Client: What is the target, and where is the site?

Consultant: It is a GNAT superfamily N-acetyltransferase from Streptosporangiaceae, possibly one domain of the protein. The site combines loops, strands and helices, mixing charged side chains with a few nonpolar ones.

Client: The target sequence is: MTPTEPASPPQSVPPAGEEPRPAPEVRPASIRDAALLARLNDFVHSVHARNRPDVFRSGAAHAELVPIFETHLAREDVRAFVAHLAGRPVGYALAVIADRPGDALVRPRTFVILEHLAVDPRAARTGVATALVEAVRTAGGREGCSSLLTDVWDFNADARAFYEAAGFTPMRHILERSI

The starting antibody Fv is: VH: DVQLQESGPSLVKPSQTLSLTCSVTGDSISGSSWSWIRKFPGNRLEYMGYVRDEENIFYNPSLKSRISITRDTSKNQYYLDLNSVTTEDTATYYCANLLRGYWGQGTLVTVSA VL: DIVLTQSPATLSVTPGNSVSLSCRASQSVDKYLHWYQQKSHESPRLLIKAATTLQSGIPSRFSGSGSGTDFTLSINSVETEDFGMYFCQQSLGRLKTFGGGTKLEIK

This is the structural model for those sequences.
């Protein structure tokens, strides 16, 4: 699931007197955030489970997910972030620093791979997903990564639109055919 | 080029605090994990811990009551404090960024009366 | 703690021959196993990351294999500059551990 969803078509000029929206506050996540990340994961996992129930299980217990997130957050190559709006946690990102060795045909590269991006739909159009992606990009840059990668499921048109607006371009396609 | 250099005393008395500095040049220490590792006589390596940011600090449980790892991003330095040392803390101390494979040259610290 | 057991402790080899060094973990570390070289009076040098990924600047005669609990560092056609200590290190969790090392020496 993409974490952001455009609501209405944007207006060209905001109405006079509109109150400023609170800015997202992004901080690094640590292993202590495993339970929080497990809760926030449902914002993206539920989209995947609805669209591909043949691939994604639904209804995993919170107690089953917490150790999985603890394992992820303990890894030295993982970078994770939590976003808050007005003190309420509304989203997270989880990314992995990866090295790809070169060979005679392929140049070596170091990437940051955004593996999870989840945002409370009620926080859509607040800049939360953008702030989380920027935190990941910055963390990757500090580790010497040359690019930021993500996979997006083709059924998720909103995620694809978000990533395009955030400056991502398609790198490769994974294609599926029934046997 | 990224370079790491340890500095601090080469001799510390038992019961005192061992304090070391790692100076990093060629890259910012912000946002990455910066570690301390020590090598005992006889070539045994022990991971001591890391600092990355306020939310991401780790200490080896065997040292947890005695160890502190901190950083100063304005000086591009990070630090090791090891309290209440004994002769068993005699080792070569390394600063390192393990994910990126950077190591300092190491500094021998001897704990002796 | 995850214990890494390296064998043999010492390996004597004539330059030009090939060798394999073993690292066994007390529990699965998945692919999060790394290999270092350390020569006398030098810092450790990262050779292989994540079991198999040869690091930039490391000669192609070095290679790594394995996953889970059993890992191998191979050196094809050992050169005189390769003599020294070799350590494995795991990074599955926050507590990193190192193997006891294998000394590679001239026969």
């Amino acid at each position: 699931m993409t974490p952001t969803e455009p609501a209405s078509p944007p207006q060209s000029v905001p109405p006079a007197g509109e109150e400023p929206r609170p800015a997202p506050e992004v901080r690094p996540a640590s292993i202590r955030d495993a339970a929080l990340l497990a809760r926030l994961n449902d914002f993206v996992h539920s989209v995947h489970a609805r669209n591909r129930p043949d691939v994604f299980r639904s209804g995993a217990a919170h107690a089953e997910l917490v150790p999985i997130f603890e394992t992820h957050l303990a890894r030295e190559d993982v970078r994770a972030f939590v976003a808050h709006l007005a003190g309420r946690p509304v989203g997270y990102a989880l990314a992995v620093i990866a090295d790809r060795p070169g060979d005679a045909l392929v140049r070596p590269r170091t990437f940051v791979i955004l593996e999870h991006l989840a945002v409370d739909p009620r926080a859509a159009r607040t800049g939360v997903a953008t702030a989380l992606v920027e935190a990941v990009r910055t963390a990757g840059g500090r580790e010497g990564c040359s690019s930021l990668l993500t996979d997006v499921w083709d059924f998720n048109a909103d995620a694809r639109a978000f990533y395009e607006a955030a400056g991502f371009t398609p790198m490769r396609h994974i294609l599926e055919r029934s046997i | 080029d990224v370079q790491l250099q340890e500095s601090g005393p080469s001799l510390v008395k038992p019961s005192q605090t061992l304090s070391l500095t790692c100076s990093v040049t060629g890259d910012s220490i912000s946002g990455s994990s910066w570690s301390w590792i020590r090598k005992f006589p006889g070539n045994r390596l022990e991971y001591m811990g890391y600092v990355r940011d306020e939310e991401n600090i780790f200490y080896n449980p065997s040292l947890k009551s005695r160890i502190s790892i901190t950083r100063d991003t304005s000086k591009n330095q990070y630090y090791l404090d090891l309290n209440s040392v004994t002769t068993e803390d005699t080792a070569t101390y390394y600063c390192a960024n393990l994910l990126r494979g950077y190591w300092g040259q190491g500094t021998l610290v001897t704990v002796s009366a | 703690d995850i214990v890494l057991t390296q064998s043999p402790a010492t390996l004597s080899v004539t330059p030009g021959n090939s060798v394999s060094l073993s690292c066994r973990a007390s529990q699965s570390v998945d692919k999060y196993l790394h290999w270092y070289q350390q020569k006398s009076h030098e810092s450790p040098r990262l050779l292989i990351k994540a079991a198999t990924t040869l690091q930039s600047g490391i000669p192609s005669r070095f290679s790594g294999s394995g996953s889970g609990t059993d890992f191998t560092l191979s050196i094809n056609s050992v050169e005189t500059e390769d003599f020294g200590m070799y350590f494995c290190q795991q990074s599955l969790g926050r507590l990193k551990t190192f193997g006891g090392g294998t000394k590679l020496e001239i026969k």

Consultant: Numbering runs sequentially along each chain. Binder residues carry VH or VL, and the rest are the target's. Every structure and verdict on binding here comes from computation, with nothing measured. Each mutant is compared with the incumbent, the best design so far.

Client: What happens with VH S32→N / VL L92→Y / VL G93→L?

Consultant: It comes out far behind in the prediction. VH S32 in CDR-H1 hydrogen-bonds to E143, while the CDR-L3 pair grazes A74 and R75. The mutant has no reliable pose, so the responsible mutation is unknown.

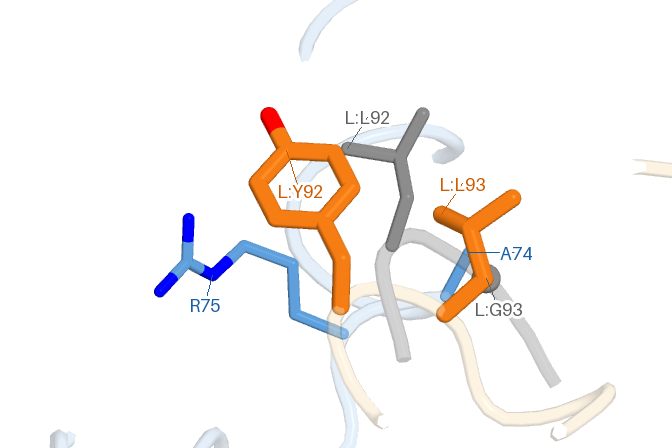
VL L92→Y / VL G93→L near A74 and R75, with old side chains gray, new ones orange and target residues blue. Throughout, dashed lines are the polar contacts of just the one model drawn; the discussion ignores those that don't recur across predictions.

Client: And VH D27→T, in CDR-H1?

Consultant: That is computed to be favorable, and becomes the incumbent. The aspartate only brushes R142, and threonine makes no lasting contact, so the contacts do not explain the gain.

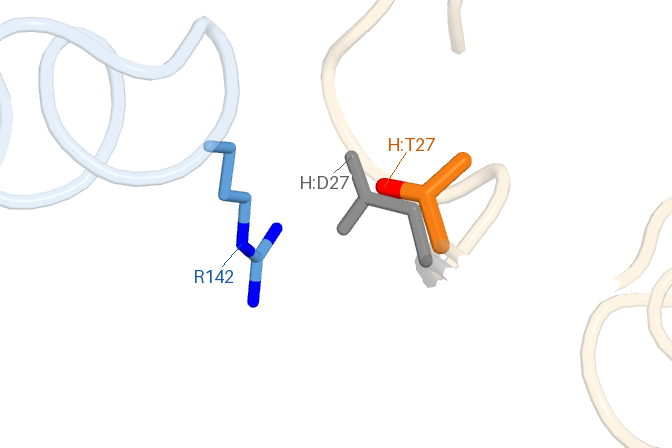
VH D27→T, shown with R142.

Client: What about VH L99→I, in CDR-H3?

Consultant: It is computed to be strongly unfavorable. Leucine lies against E76, D77 and I97 and hydrogen-bonds to E76 through the backbone. Isoleucine keeps only the packing with E76, and the salt bridge from framework residue VL K49 to D99 disappears. Branching nearer the backbone probably fits this spot poorly.

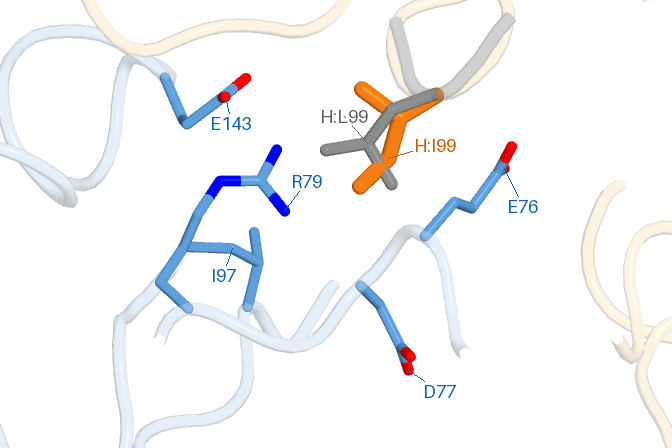
VH L99→I among E76, D77 and I97.

Client: How does VL S91→G fare?

Consultant: The prediction is essentially unchanged, so the incumbent stays. This CDR-L3 serine skims E76 and glycine loses that touch, suggesting the side chain contributes little here.

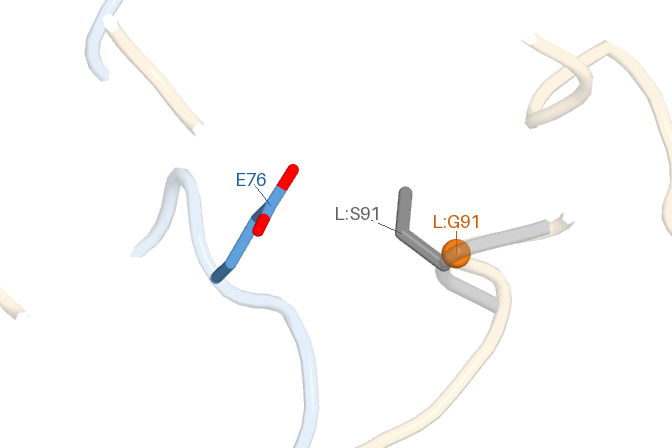
VL S91→G beside E76.

Client: Take VH E55→N / VH N56→Y / VH L98→H.

Consultant: The prediction puts it far behind. In the incumbent's CDR-H2, VH E55 makes backbone hydrogen bonds to S30 and R32 and a salt bridge with R32, while VH N56 bonds to the A29 backbone. VH L98 in CDR-H3 just reaches E76. Disturbing that network may matter, but no dependable pose emerges to show it.

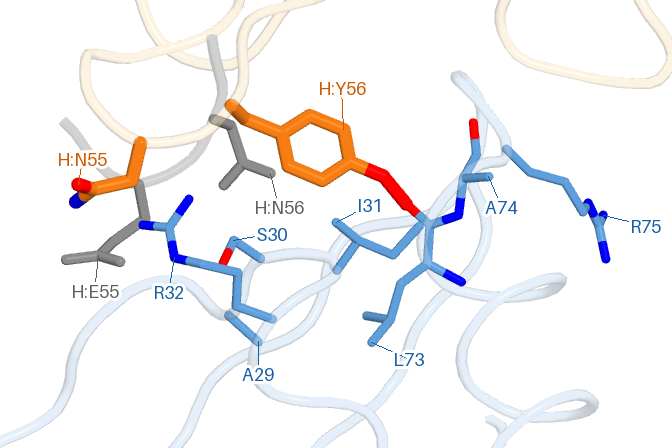
VH E55→N / VH N56→Y near A29, S30 and R32.

Client: And VH L99→E / VL Y32→K / VL K49→R / VL L92→I?

Consultant: This is computed to be very unfavorable, with no credible pose. It replaces the leucine against E76, D77 and I97, the CDR-L1 tyrosine that hydrogen-bonds to R75, the lysine paired with D99, and a leucine grazing R75. Glutamate near acids and lysine near arginine could both repel, though neither is isolated.

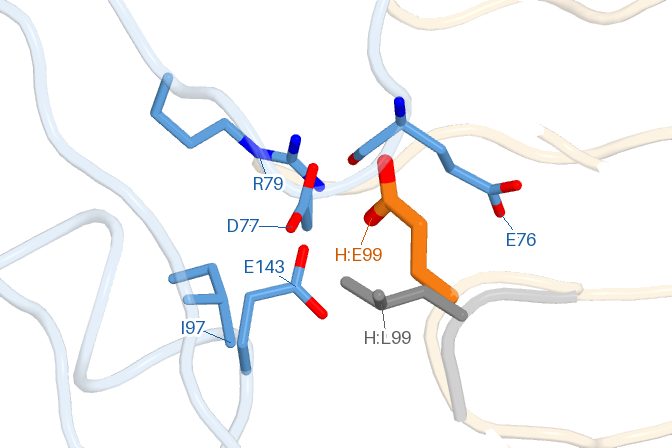
VH L99→E near E76, D77 and I97, with the mutant laid onto the incumbent's pose.

Client: What of VH G31→M / VH L98→Q / VH L99→Y / VL R94→Q?

Consultant: It falls far behind in the prediction. VH M31 in CDR-H1 reaches F81, A139 and R142 and makes a backbone bond with R79, where glycine had only faint contacts. VH Y99 retains leucine's neighbors, trading the E76 hydrogen bond for one to the I97 backbone. VH Q98 loses its touch on E76, and VL Q94 in CDR-L3 keeps A74 but loses I31. New contacts evidently do not guarantee improvement.

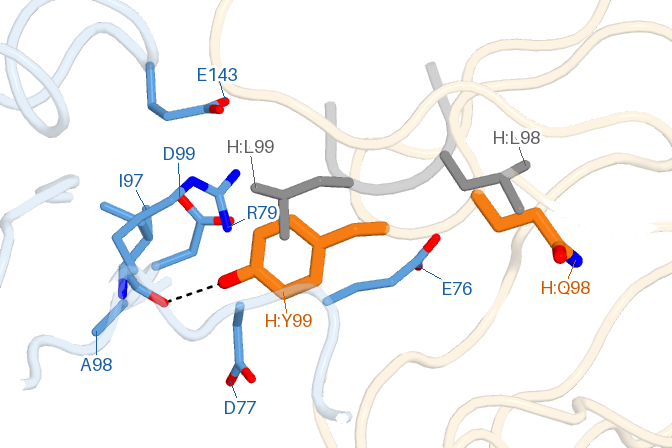
VH L98→Q / VH L99→Y near E76, D77 and I97.

Client: What does VL R94→E do alone?

Consultant: It comes out level in the prediction and is not kept. Arginine rests against I31 and A74, while glutamate merely grazes them. Neither forms a salt bridge, which may be why reversing the charge matters so little.

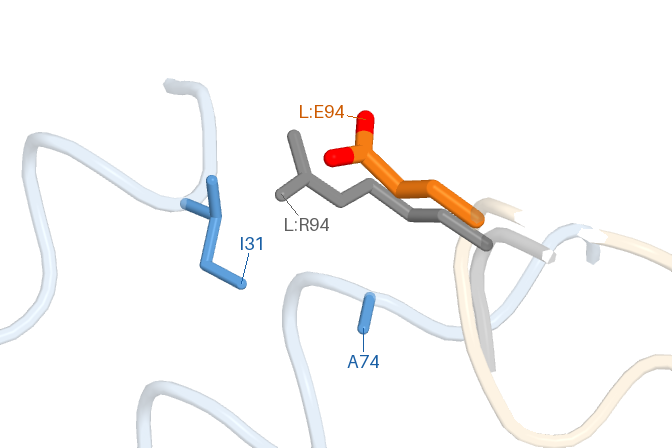
VL R94→E beside I31 and A74.

Client: And VH S32→G / VL R94→E / VL K96→R?

Consultant: This comes out ahead in the prediction and becomes the incumbent. VH G32 gives up the hydrogen bond to E143, and VL E94 rests on A74. In CDR-L3, VL R96 keeps lysine's contact with E76 and adds a hydrogen bond to the A74 backbone. VL S91 gains a backbone bond with E76, and VL L92 settles against R75. Arginine's longer reach may help, but the credit belongs to the set.

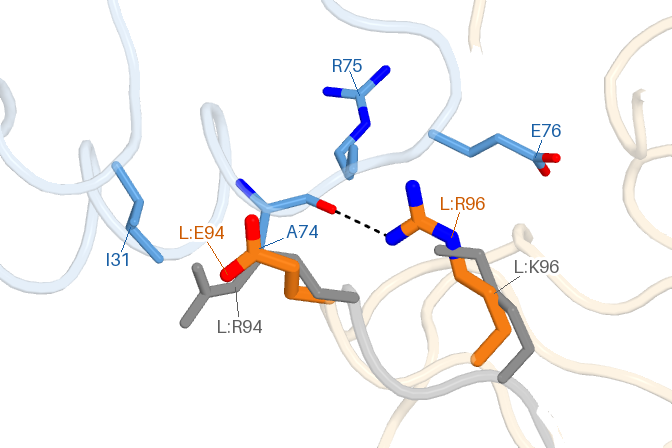
VL R94→E / VL K96→R near I31, A74 and E76.

Client: How about VL L92→V?

Consultant: It is computed to be about neutral, leaving the incumbent in place. Leucine leans on R75, while the shorter valine lightly touches T71, A74 and R75. That close packing appears dispensable.

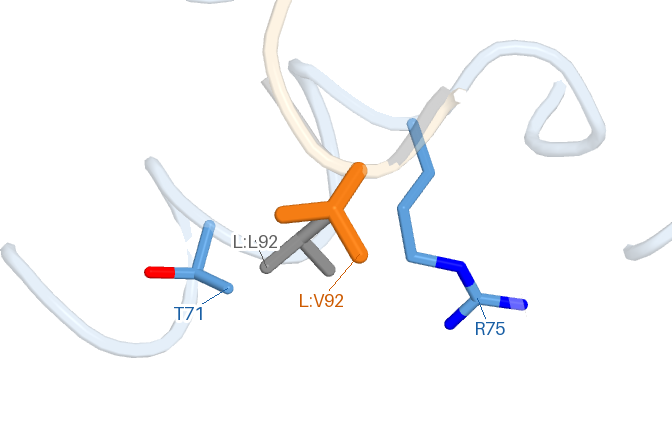
VL L92→V beside T71 and R75.

Client: Consider VH G32→L / VH R52→P / VL Y32→F.

Consultant: That is computed to be heavily unfavorable, and its pose is unresolved. Leucine adds bulk near E143, proline replaces a CDR-H2 arginine lying against R79, and phenylalanine lacks the hydroxyl for hydrogen bonding to R75. Removing the like-charge pairing with R79 might help, but proline also constrains the backbone, and these effects cannot be separated.

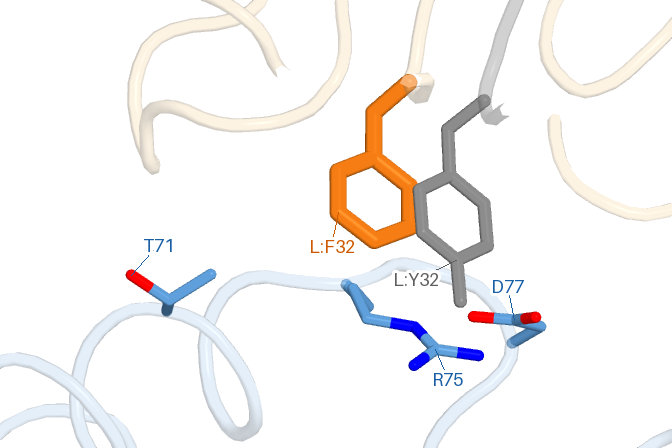
VL Y32→F near T71, R75 and D77.

Client: And VH S30→L / VH G32→L / VH E55→V / VL L92→V?

Consultant: The prediction places it ahead, and it takes over as incumbent. In CDR-H1, slight touches become real packing, VH L30 against R142 and VH L32 against R142 and E143, plausibly along their nonpolar stems. VH V55 loses the R32 salt bridge but keeps the backbone bond and lies against P28 and S30. VH E54 also gains contact with P28, while VL V92 loosens from R75. No single mutation can be credited, though leucine at VH 32 is evidently acceptable in this company.

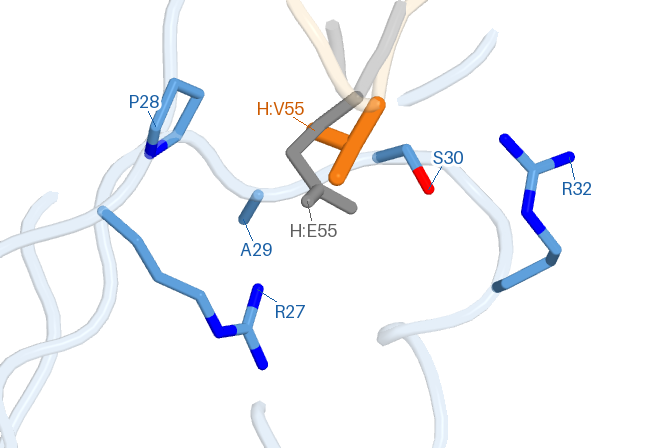
VH E55→V near P28, S30 and R32.

Client: What about VH D53→T / VH L98→Y / VL G93→I / VL R96→L?

Consultant: It lands far behind in the prediction, without a trustworthy pose. In the incumbent, VH D53 in CDR-H2 meets P28, while VH L98 and VL G93 skim E76 and A74. Leucine cannot reproduce the side-chain hydrogen bonding of VL R96, which bonds to A74, but the added bulk elsewhere could also be responsible.

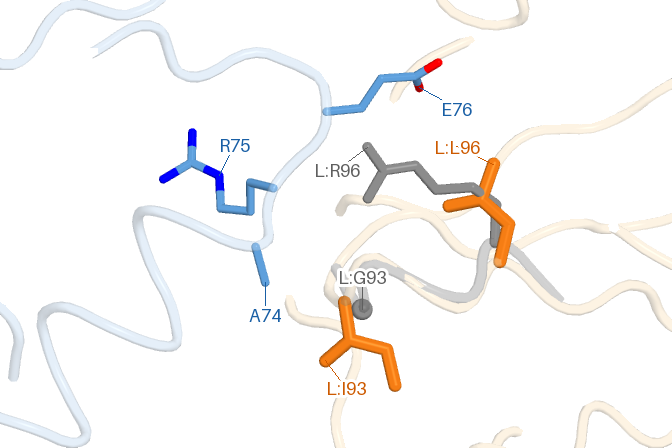
VL G93→I / VL R96→L near A74 and E76, with the mutant laid onto the incumbent's pose.

Client: And VH E54→W / VH N56→M / VL Y32→D / VL V92→Y?

Consultant: It is computed to be markedly unfavorable, and the binder's placement is uncertain. Methionine lacks the amide of VH N56, which bonds to A29, and aspartate removes the ring against R75. Large aromatics also replace a residue contacting P28 and one grazing T71, A74 and R75. Any of these could contribute.

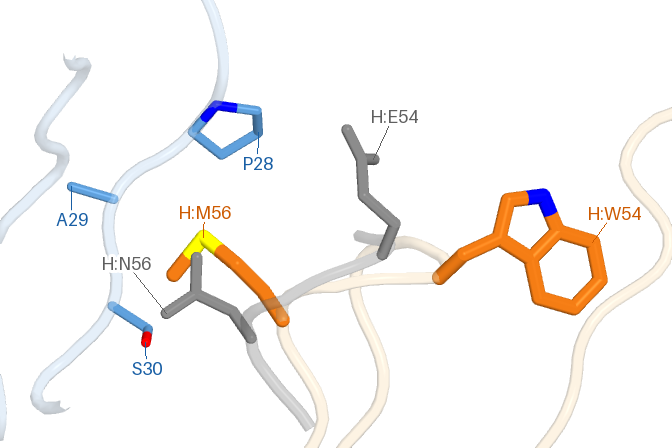
VH E54→W / VH N56→M near P28, A29 and S30, with the mutant superposed on the incumbent's pose.

Client: How does VH L99→D do?

Consultant: It comes out far behind in the prediction. Leucine's contacts with E76, D77 and I97 give way to a negative charge close to E76 and E143, which probably repels them. VL S91 also loses its hold on E76 and VH L32 its packing with R142, despite new contacts from VH V55 and VH R100.

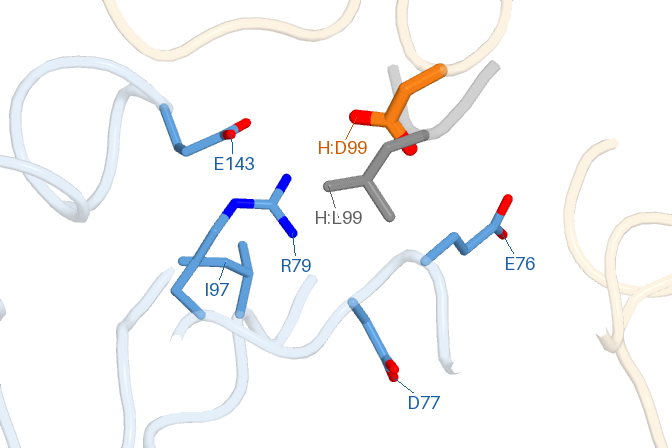
VH L99→D among E76, D77, I97 and E143.

Client: What of VH L30→F / VH L32→I / VH S33→E / VH L99→N?

Consultant: That is computed to be sharply unfavorable. VH F30 and VH I32 still meet R142, but packing with E143 goes, and VH E33 loses serine's faint touch on R79. VH N99 only brushes E76 and R79. The VL K49 salt bridge and VL R96 bond to A74 vanish, and VL S91 swaps its backbone bond with E76 for another hydrogen bond. Losing the leucine is a likely contributor, given the single mutants at VH 99.

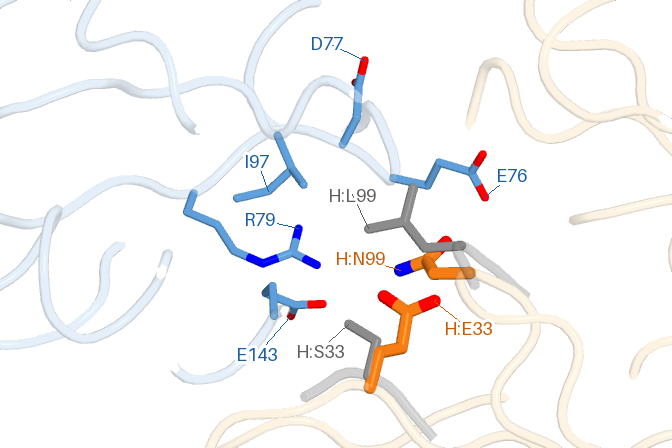
VH S33→E / VH L99→N near E76, R79 and I97.

Client: And VH S33→W / VL Y32→N / VL Q89→K / VL V92→Y?

Consultant: The prediction leaves it far behind. VH W33 reaches R75 and E76, VL Y92 meets T71, and VL R96 gains a salt bridge with E76, which VL K89 only grazes, as glutamine did. However, VL N32 loses tyrosine's hydrogen bond and packing with R75, and CDR-H2 loses packing against P28 and R79. The new bulk may shift the binder.

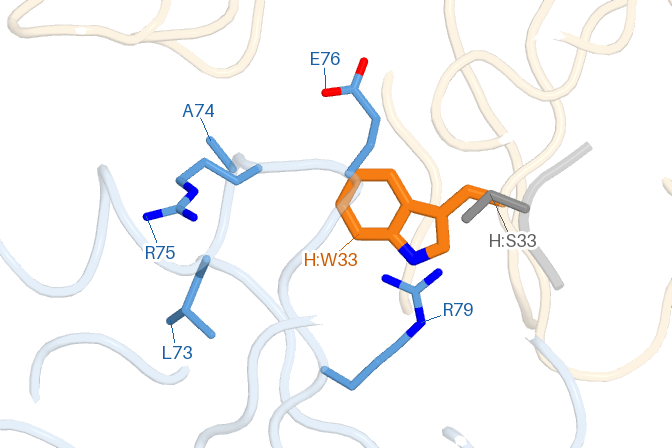
VH S33→W near R75, E76 and R79.

Client: Which design is best overall?

Consultant: The incumbent carrying VH D27→T / VH S30→L / VH S32→L / VH E55→V / VL L92→V / VL R94→E / VL K96→R. It comes out far ahead of the start in the prediction, with a confidently modelled interface.

Its sequence is: VH: DVQLQESGPSLVKPSQTLSLTCSVTGTSILGLSWSWIRKFPGNRLEYMGYVRDEVNIFYNPSLKSRISITRDTSKNQYYLDLNSVTTEDTATYYCANLLRGYWGQGTLVTVSA VL: DIVLTQSPATLSVTPGNSVSLSCRASQSVDKYLHWYQQKSHESPRLLIKAATTLQSGIPSRFSGSGSGTDFTLSINSVETEDFGMYFCQQSVGELRTFGGGTKLEIK

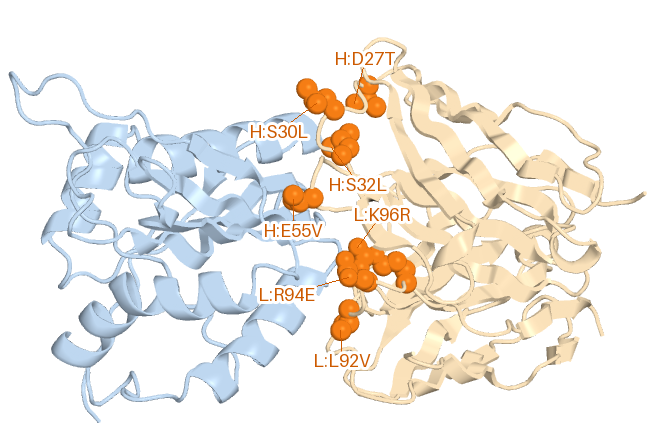
The final complex, with the target pale blue, the binder pale orange and side chains differing from the start as orange spheres.

Client: So what does this target want from a binder?

Consultant: Most clearly, the predictions favor leucine at VH 99, against E76, D77 and I97. Around it they favor VL Y32 on R75, VL K49 paired with D99, VL R96 bonded to the A74 backbone, and VH N56 bonded to the A29 backbone. They also favor nonpolar side chains at VH 30 and VH 32 against R142, and at VH 55 against P28. These surrounding preferences are less certain because they rest on combined mutations.

Threonine at VH 27 helps for unclear reasons, while VL 91, VL 92 and VL 94 tolerate the single changes tried. The predictions argue against isoleucine or an acid at VH 99 and, more tentatively, against replacing VL Y32 or adding several bulky side chains at once.